Reshaping a minibinder for a DUF3253 protein

The starting design is a helical minibinder of 92 residues, set against a DUF3253 domain-containing protein from Dikarya.

Target sequence: MSFLEKKILAMTEAREYPKTICPSEVARALTEDELHSLDCSDWRAAMDPIRREAWSLKERSLLDITQKGEVVAAHDLDEIHGPVRLRRIPEGSGSQQDP

Starting design: SIELYFDDDIDSLKRIVKEGKDSKAFRKVWKELIKLLKKLKKLKTPEERKKEFKKAKKNFKKMEVKNPLLKEIPDKEYKEIIEELEDLIKQQ

Modelled complex:
Amino acid sequence: MSFLEKKILAMTEAREYPKTICPSEVARALTEDELHSLDCSDWRAAMDPIRREAWSLKERSLLDITQKGEVVAAHDLDEIHGPVRLRRIPEGSGSQQDP
Amino acid sequence: SIELYFDDDIDSLKRIVKEGKDSKAFRKVWKELIKLLKKLKKLKTPEERKKEFKKAKKNFKKMEVKNPLLKEIPDKEYKEIIEELEDLIKQQ
């Protein structure tokens, strides 16, 4: 598990379910060393890596990606347009599966 | 509910302002968004919220004119928030 995935999970875990965080909050929380390890000059450059890691976590059912309060129905990352929110899936929950 | 959605956005924006990683110009935008969300939360009808949102869009446009950097930075964040709010207000 990458350090980005660990940071995303830690930051979403710090929120009481069903509260969310924005991906940019993760980016802003990166240290200068973490940004340099990603070859990023500033936190804005880390947005794409964070988006990809969040998608990986979603595919493994560790994270919800939501828009307007609803879990996105997208089948791949490139289908998601507009702002998203990240939400930790509580351990042992099956209620986040497709309807 | 739309009110819970406003609360989640307010909380997120407050954390962003507190983190202090943005320029003074963007922190001012975040604070104005927080003020807007708090006002929208207090309004009782969809019509009142639509009216207030229309005023807010004019204000953000004026801020962009005064601060061109607001237009040049990747605008996924605040412009997308404004677009999302517009959609939510239309769907009331």

The binder rests on the target through its first and fifth helices and nearby loops. Its acidic side chains meet the target's Arg15, Arg28, Arg44, Lys68 and Arg85, while its Ser12 and Arg15 engage the target's Glu25. Every structure and outcome here is computed, and none has been measured in a laboratory. Each round alters the current lead, initially this design.

Round 1 puts aspartate in place of binder Glu84, which lies in the fifth helix against the target's Lys68 and Pro83. Would this variant be expected to lose its grip?

Result: No, its predicted grip stays about the same, and the swap is set aside. The shorter acid keeps those neighbours and forms a salt bridge with Lys68, so an added bridge need not bring a gain.

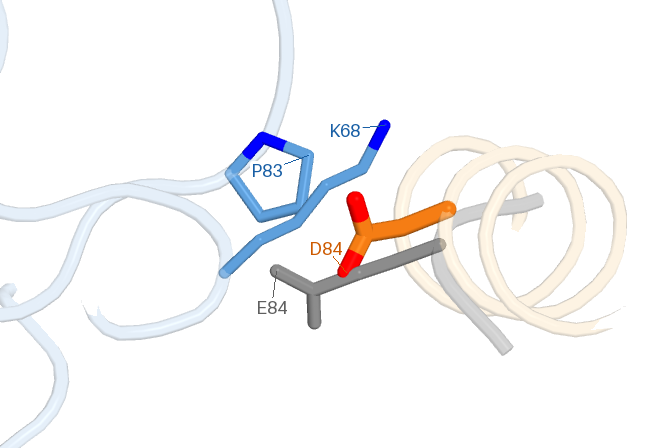
Aspartate (orange) replaces binder Glu84 (gray) beside the target's Lys68 and Pro83 (blue). Dashes in these pictures mark polar contacts in a single prediction; the text follows the consensus of the predictions, so the two can differ.

Round 2 puts asparagine in place of binder Asp11, threonine in place of Ser12, histidine in place of Arg15 and leucine in place of Lys21. The first pairs with the target's Arg15, the next two bond to its Glu25, and the lysine holds its Arg28. True or false: these swaps strengthen predicted binding.

Result: False; predicted binding gets far weaker, and no reliable pose emerges. Removing several charges probably undermines the fit, though no single swap can be blamed.

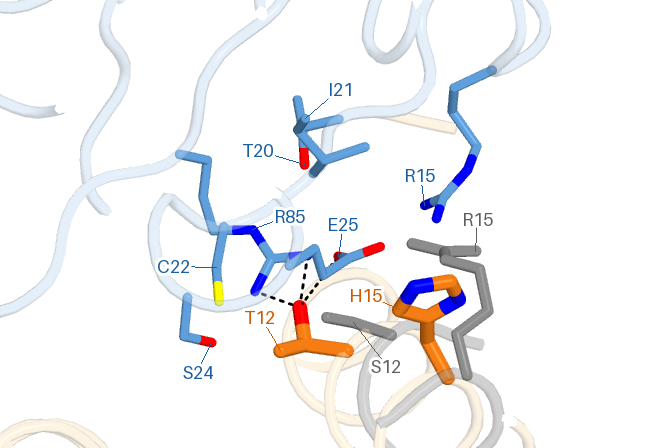
Histidine and threonine replace binder Arg15 and Ser12 near the target's Arg15, Glu25 and Arg85.

Round 3 puts isoleucine in place of binder Val17, a first-helix residue with no lasting target contact. Does this make a better binder in the model?

Result: Yes, the prediction improves, and this becomes the current lead. Isoleucine also stays clear of the target, so contacts offer no explanation. Its extra carbon may improve the binder's own packing.

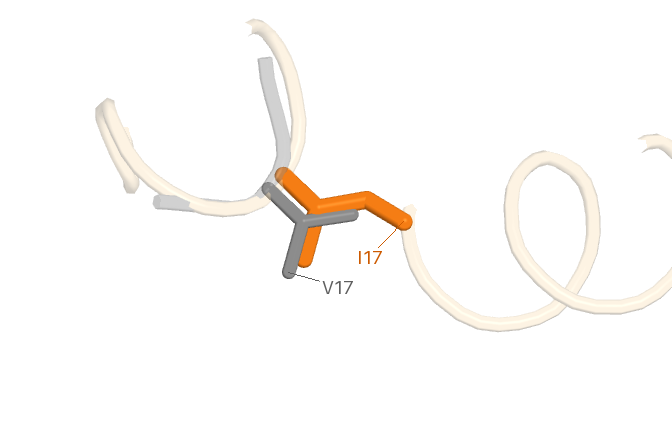
Isoleucine replaces binder Val17, with no target residue near enough to draw.

Round 4 puts glutamate in place of binder Lys76, in the fifth helix and without a steady target partner. What consequence does this have for predicted binding?

Result: Predicted binding becomes weaker. Glu76 finds no partner either. The target's Arg85 trades its bridge with binder Asp8 for one with Glu84, which leaves the target's Pro83 and Lys68 backbone. The charge reversal may disturb the interface indirectly.

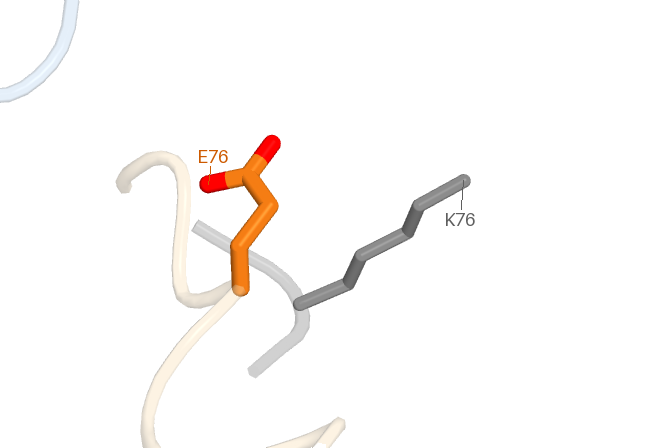
Glutamate replaces binder Lys76, with no target residue within drawing range.

Round 5 puts proline in place of binder Leu4, glutamate in place of Asp11, lysine in place of Glu84 and arginine in place of Asp87. Leu4 has no regular partner, Asp11 pairs with the target's Arg15, and the other acids meet its Lys68. Is predicted binding lost?

Result: Yes, it declines steeply. Glu11 bridges to the target's Arg15 and Lys19, but binder position 87 loses its bridge to Lys68. Positive charges crowding that lysine are plausible culprits, as is proline in a helix.

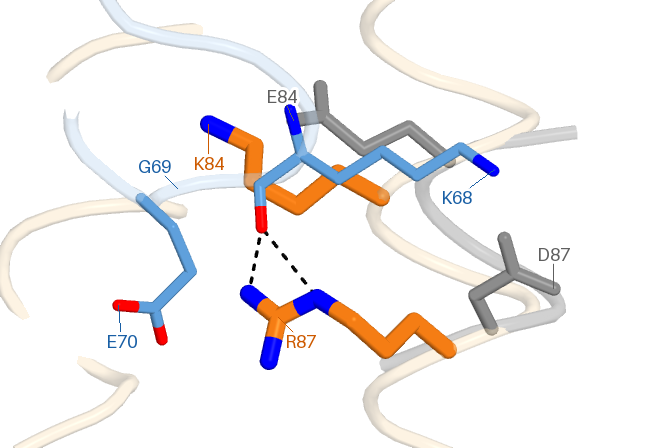
Lysine and arginine replace binder Glu84 and Asp87 near the target's Lys68, Gly69 and Glu70, with the old binder overlaid on the new pose.

Round 6 puts serine alone in place of binder Asp11, the first-helix partner of the target's Arg15. Would the modelled grip loosen?

Result: Yes, it is predicted to loosen greatly. Serine only grazes Arg15, and binder Glu84 stops resting against the target's Lys68 and Pro83. A short, neutral side chain apparently cannot stand in for the acid.

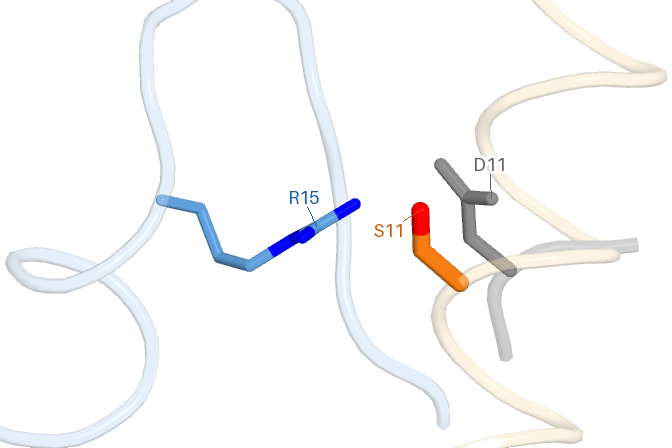
Serine replaces binder Asp11 near the target's Arg15.

Round 7 puts tyrosine in place of binder Lys21, a loop residue that lies along the target's Arg28 and hydrogen-bonds to its backbone. True or false: this strengthens predicted binding.

Result: False; predicted binding gets much weaker, with no dependable placement. A stiff ring may fit poorly where a flexible chain reaches the backbone.

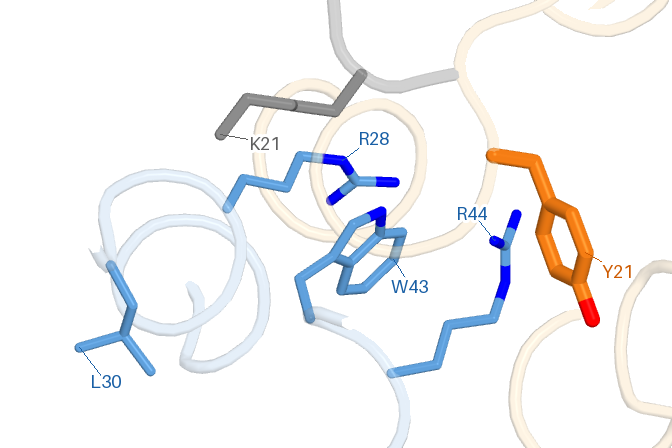
Tyrosine replaces binder Lys21 near the target's Arg28, Leu30 and Trp43, with the variant overlaid on the earlier pose.

Round 8 puts phenylalanine in place of both binder Tyr5 and Glu77, methionine in place of Phe26 and arginine in place of Glu84. Tyr5 and Glu84 touch the target's Lys68, Glu77 bonds to its Ser24 and Arg28, and Phe26 has no steady partner. Does this make a better binder in the model?

Result: No, it is predicted to be far worse, and its position is uncertain. Losing acids that face basic target residues is a likely cause, though the swaps cannot be separated.

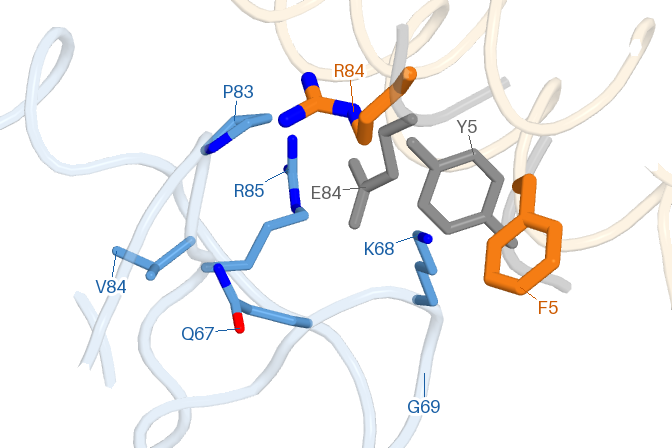
Arginine and phenylalanine replace binder Glu84 and Tyr5 near the target's Lys68, Gly69 and Pro83.

Round 9 puts arginine in place of binder Glu77, glutamine in place of Glu84, valine in place of Asp87 and tyrosine in place of Leu88. Glu77 bridges to the target's Arg28, while the others adjoin its Lys68, the leucine only faintly. What follows for predicted binding?

Result: It becomes far weaker, and the model settles on no pose. Together, the swaps strip negative charge from the fifth helix, probably spoiling its match to this positive surface.

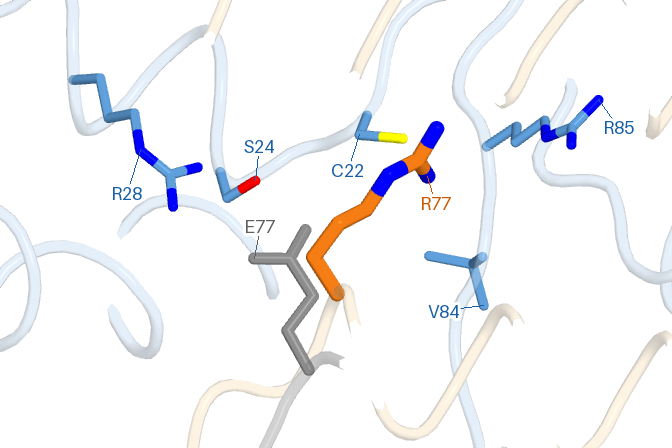
Arginine replaces binder Glu77 near the target's Cys22, Ser24 and Arg28, with the variant overlaid on the earlier pose.

Round 10 puts glutamate in place of binder Asp22, a loop residue bridging to the target's Arg28. Is predicted binding lost?

Result: Yes, it falls sharply, leaving no trustworthy pose. The charge is unchanged, so aspartate's shorter reach or its influence on loop shape probably matters.

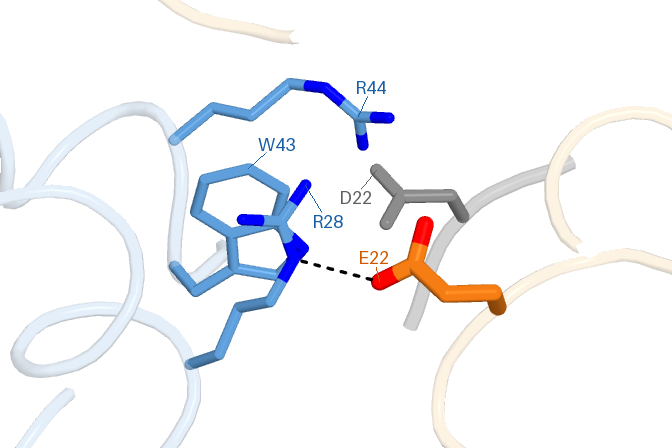
Glutamate replaces binder Asp22 near the target's Arg28, Trp43 and Arg44.

Round 11 puts glutamate in place of binder Asp7, methionine in place of Glu19, and aspartate in place of both Glu80 and Glu84. Asp7 has no steady partner; Glu19 touches the target's Arg28, Glu80 its Gly82 and Pro83, and Glu84 its Lys68 and Pro83. Would this variant be expected to lose its grip?

Result: No, its predicted grip tightens, and all these swaps enter the current lead. Met19 covers the target's Glu25 as well as Arg28, Asp80 stays on Pro83, Asp84 bridges to Lys68, and Glu7 remains free. Methionine's nonpolar chain may suit the carbon stems of those charged residues, but no swap earns individual credit, and Asp84 alone made little difference earlier.

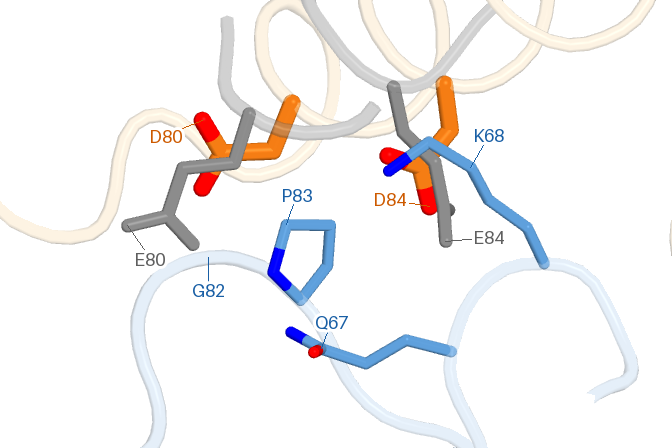
Aspartates replace binder Glu84 and Glu80 near the target's Lys68, Gly82 and Pro83.

Round 12 puts glutamate in place of binder Asp75, a loop residue now bridging to the target's Arg44. True or false: this strengthens predicted binding.

Result: False; predicted binding is essentially unchanged, and Asp75 stays. Glutamate makes no lasting contact, suggesting that this bridge contributes little.

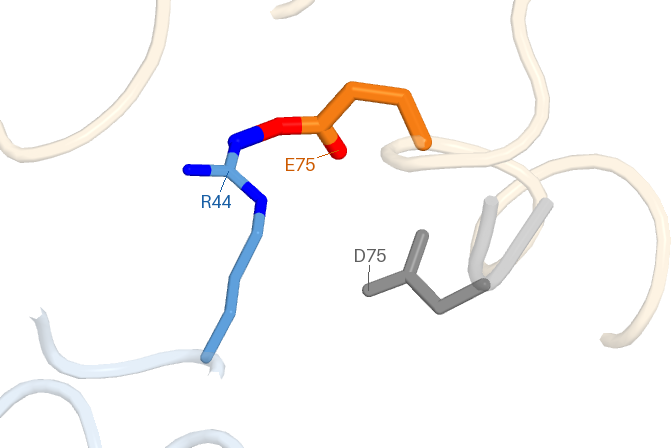
Glutamate replaces binder Asp75 near the target's Arg44, with the old binder overlaid on the new pose.

Round 13 puts tyrosine in place of binder Lys21 in the updated lead, where the lysine still holds the target's Arg28. Does this make a better binder in the model?

Result: No, the prediction is much worse. Tyrosine keeps lysine's contacts, but binder Asp8, Met19 and Asp75 lose contacts with the target's Thr20, Glu25 and Arg44, respectively. Accommodating the ring may shift the wider interface.

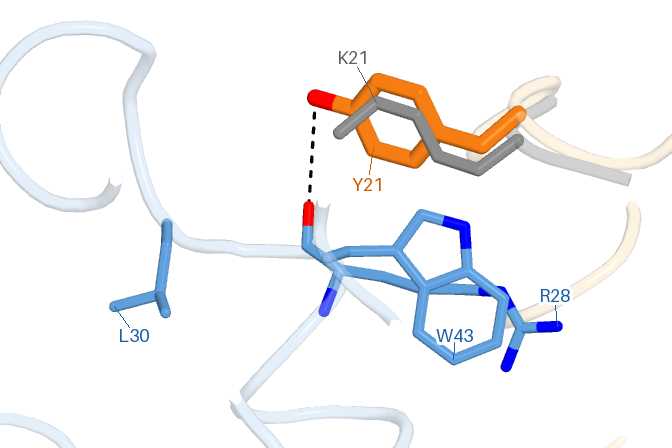
Tyrosine replaces binder Lys21 near the target's Arg28, Leu30 and Trp43.

Round 14 puts tyrosine in place of binder Glu77, which hydrogen-bonds to the target's Ser24 and bridges to its Arg28. What consequence does this have for predicted binding?

Result: Predicted binding becomes weaker. The ring rests on the target's Cys22, apparently a poor exchange for those polar bonds. This fits the earlier declines with phenylalanine and arginine here, although those came with other swaps.

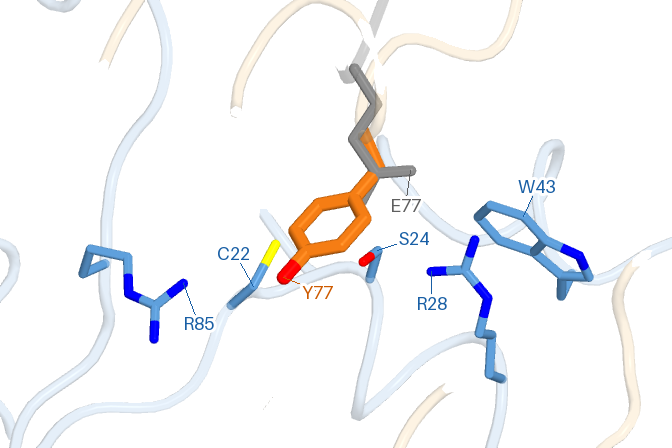
Tyrosine replaces binder Glu77 near the target's Cys22, Ser24 and Arg28.

Round 15 puts glutamate in place of binder Ile16, which sits in the first helix against the target's Glu25 and Arg28. Is predicted binding lost?

Result: Yes, it drops heavily. Glutamate bonds to the target's Ser24 and Arg28 but brings negative charge close to Glu25. Repulsion and the loss of isoleucine's nonpolar fit probably outweigh the new bonds.

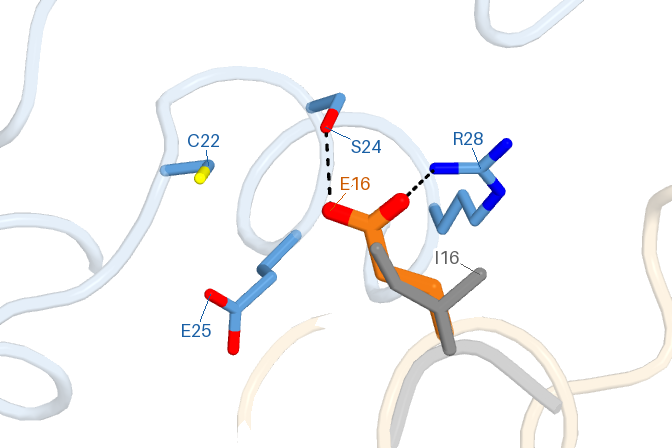
Glutamate replaces binder Ile16 near the target's Ser24, Glu25 and Arg28.

Round 16 puts leucine in place of the same binder Ile16, over the target's Glu25 and Arg28. Would the modelled grip loosen?

Result: Yes, it is predicted to loosen, though less than with glutamate. Leucine touches the same residues, while binder Asp84 slips off the target's Pro83. Since leucine is equally nonpolar, isoleucine's branching seems to matter.

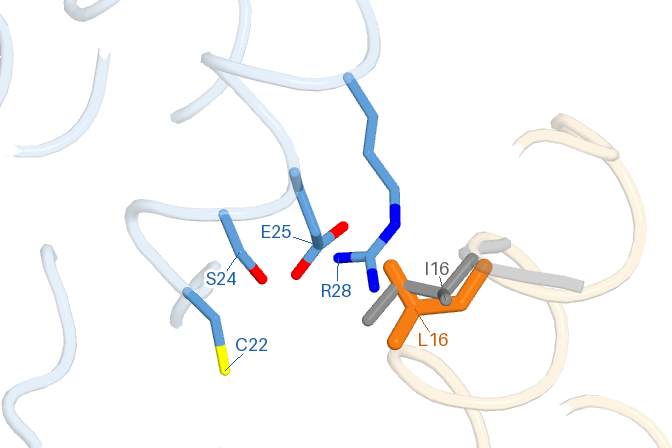
Leucine replaces binder Ile16 near the target's Ser24, Glu25 and Arg28.

Round 17 puts valine in place of binder Asp9, a first-helix acid bridging to the target's Arg85. True or false: this strengthens predicted binding.

Result: True, predicted binding improves, and valine joins the current lead. It merely brushes Arg85, which gains a hydrogen bond from binder Ser12, while binder Asp8 gives up its bridge to the target's Arg15. Asp9 may have been redundant beside Asp8, with its removal letting Arg85 settle differently.

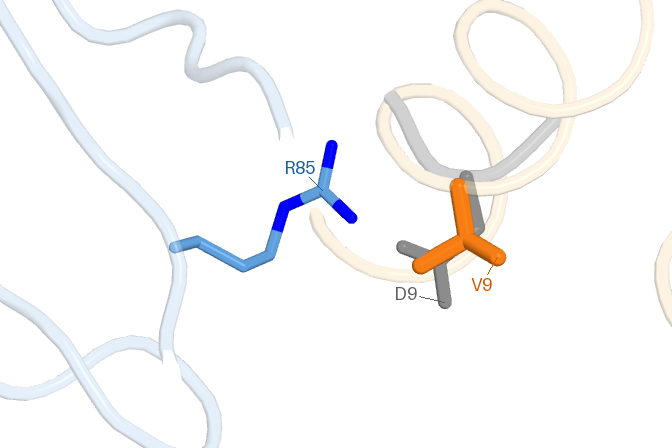
Valine replaces binder Asp9 near the target's Arg85.

Round 18 puts tryptophan in place of binder Ser12, which hydrogen-bonds to the target's Glu25 and Arg85. Does this make a better binder in the model?

Result: No, it is predicted to be far worse. Tryptophan lies against the target's Cys22 and Glu25 without serine's hydrogen bonds, and binder Tyr5 leaves the target's Lys68. The site probably needs a small hydrogen-bonding group.

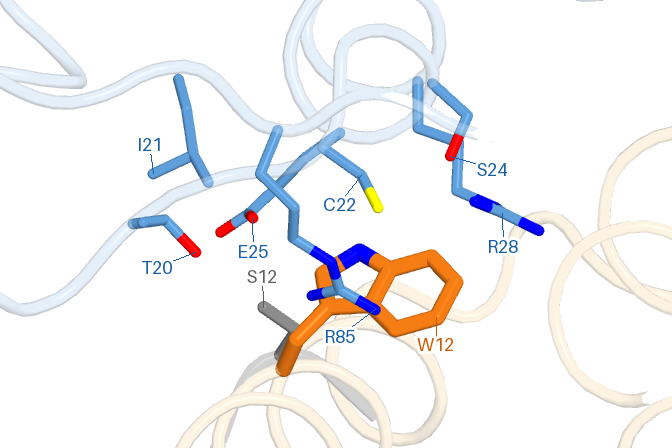
Tryptophan replaces binder Ser12 near the target's Cys22, Glu25 and Arg85.

The best design overall comes from round 17 and carries Glu7, Val9, Ile17, Met19, Asp80 and Asp84. It is predicted to bind far better than the start, with a confidently modelled interface.

Final design: SIELYFEDVIDSLKRIIKMGKDSKAFRKVWKELIKLLKKLKKLKTPEERKKEFKKAKKNFKKMEVKNPLLKEIPDKEYKDIIEDLEDLIKQQ

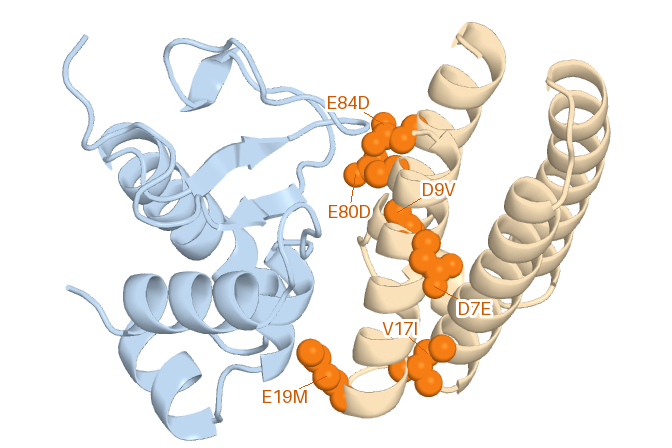
The final complex shows the target in pale blue, the binder in pale orange and the side chains changed from the start as orange spheres.

For this target, the predictions favor well-placed acids around a closely fitted first helix. The target's Arg28 is central: it takes the binder's short Asp22, flexible Lys21, charged Glu77 and nonpolar Ile16 and Met19. The target's Glu25 takes binder Arg15 and the small Ser12, which shares Arg85 with Asp8. Around the target's Lys68 and Pro83, the favored design keeps acids at binder positions 80, 84 and 87, flanked by Tyr5 and Leu88. Asp11 is worth retaining, although it has no steady contact in the final model.

The predictions discourage large rings at binder positions 12, 21 and 77, glutamate or leucine at 16, and a longer acid at 22. Positive charge facing the target's Lys68 also looks unfavorable, though it appears only in combined swaps. More negative charge is no general remedy: the model prefers valine to aspartate at binder position 9, and lysine to glutamate at 76.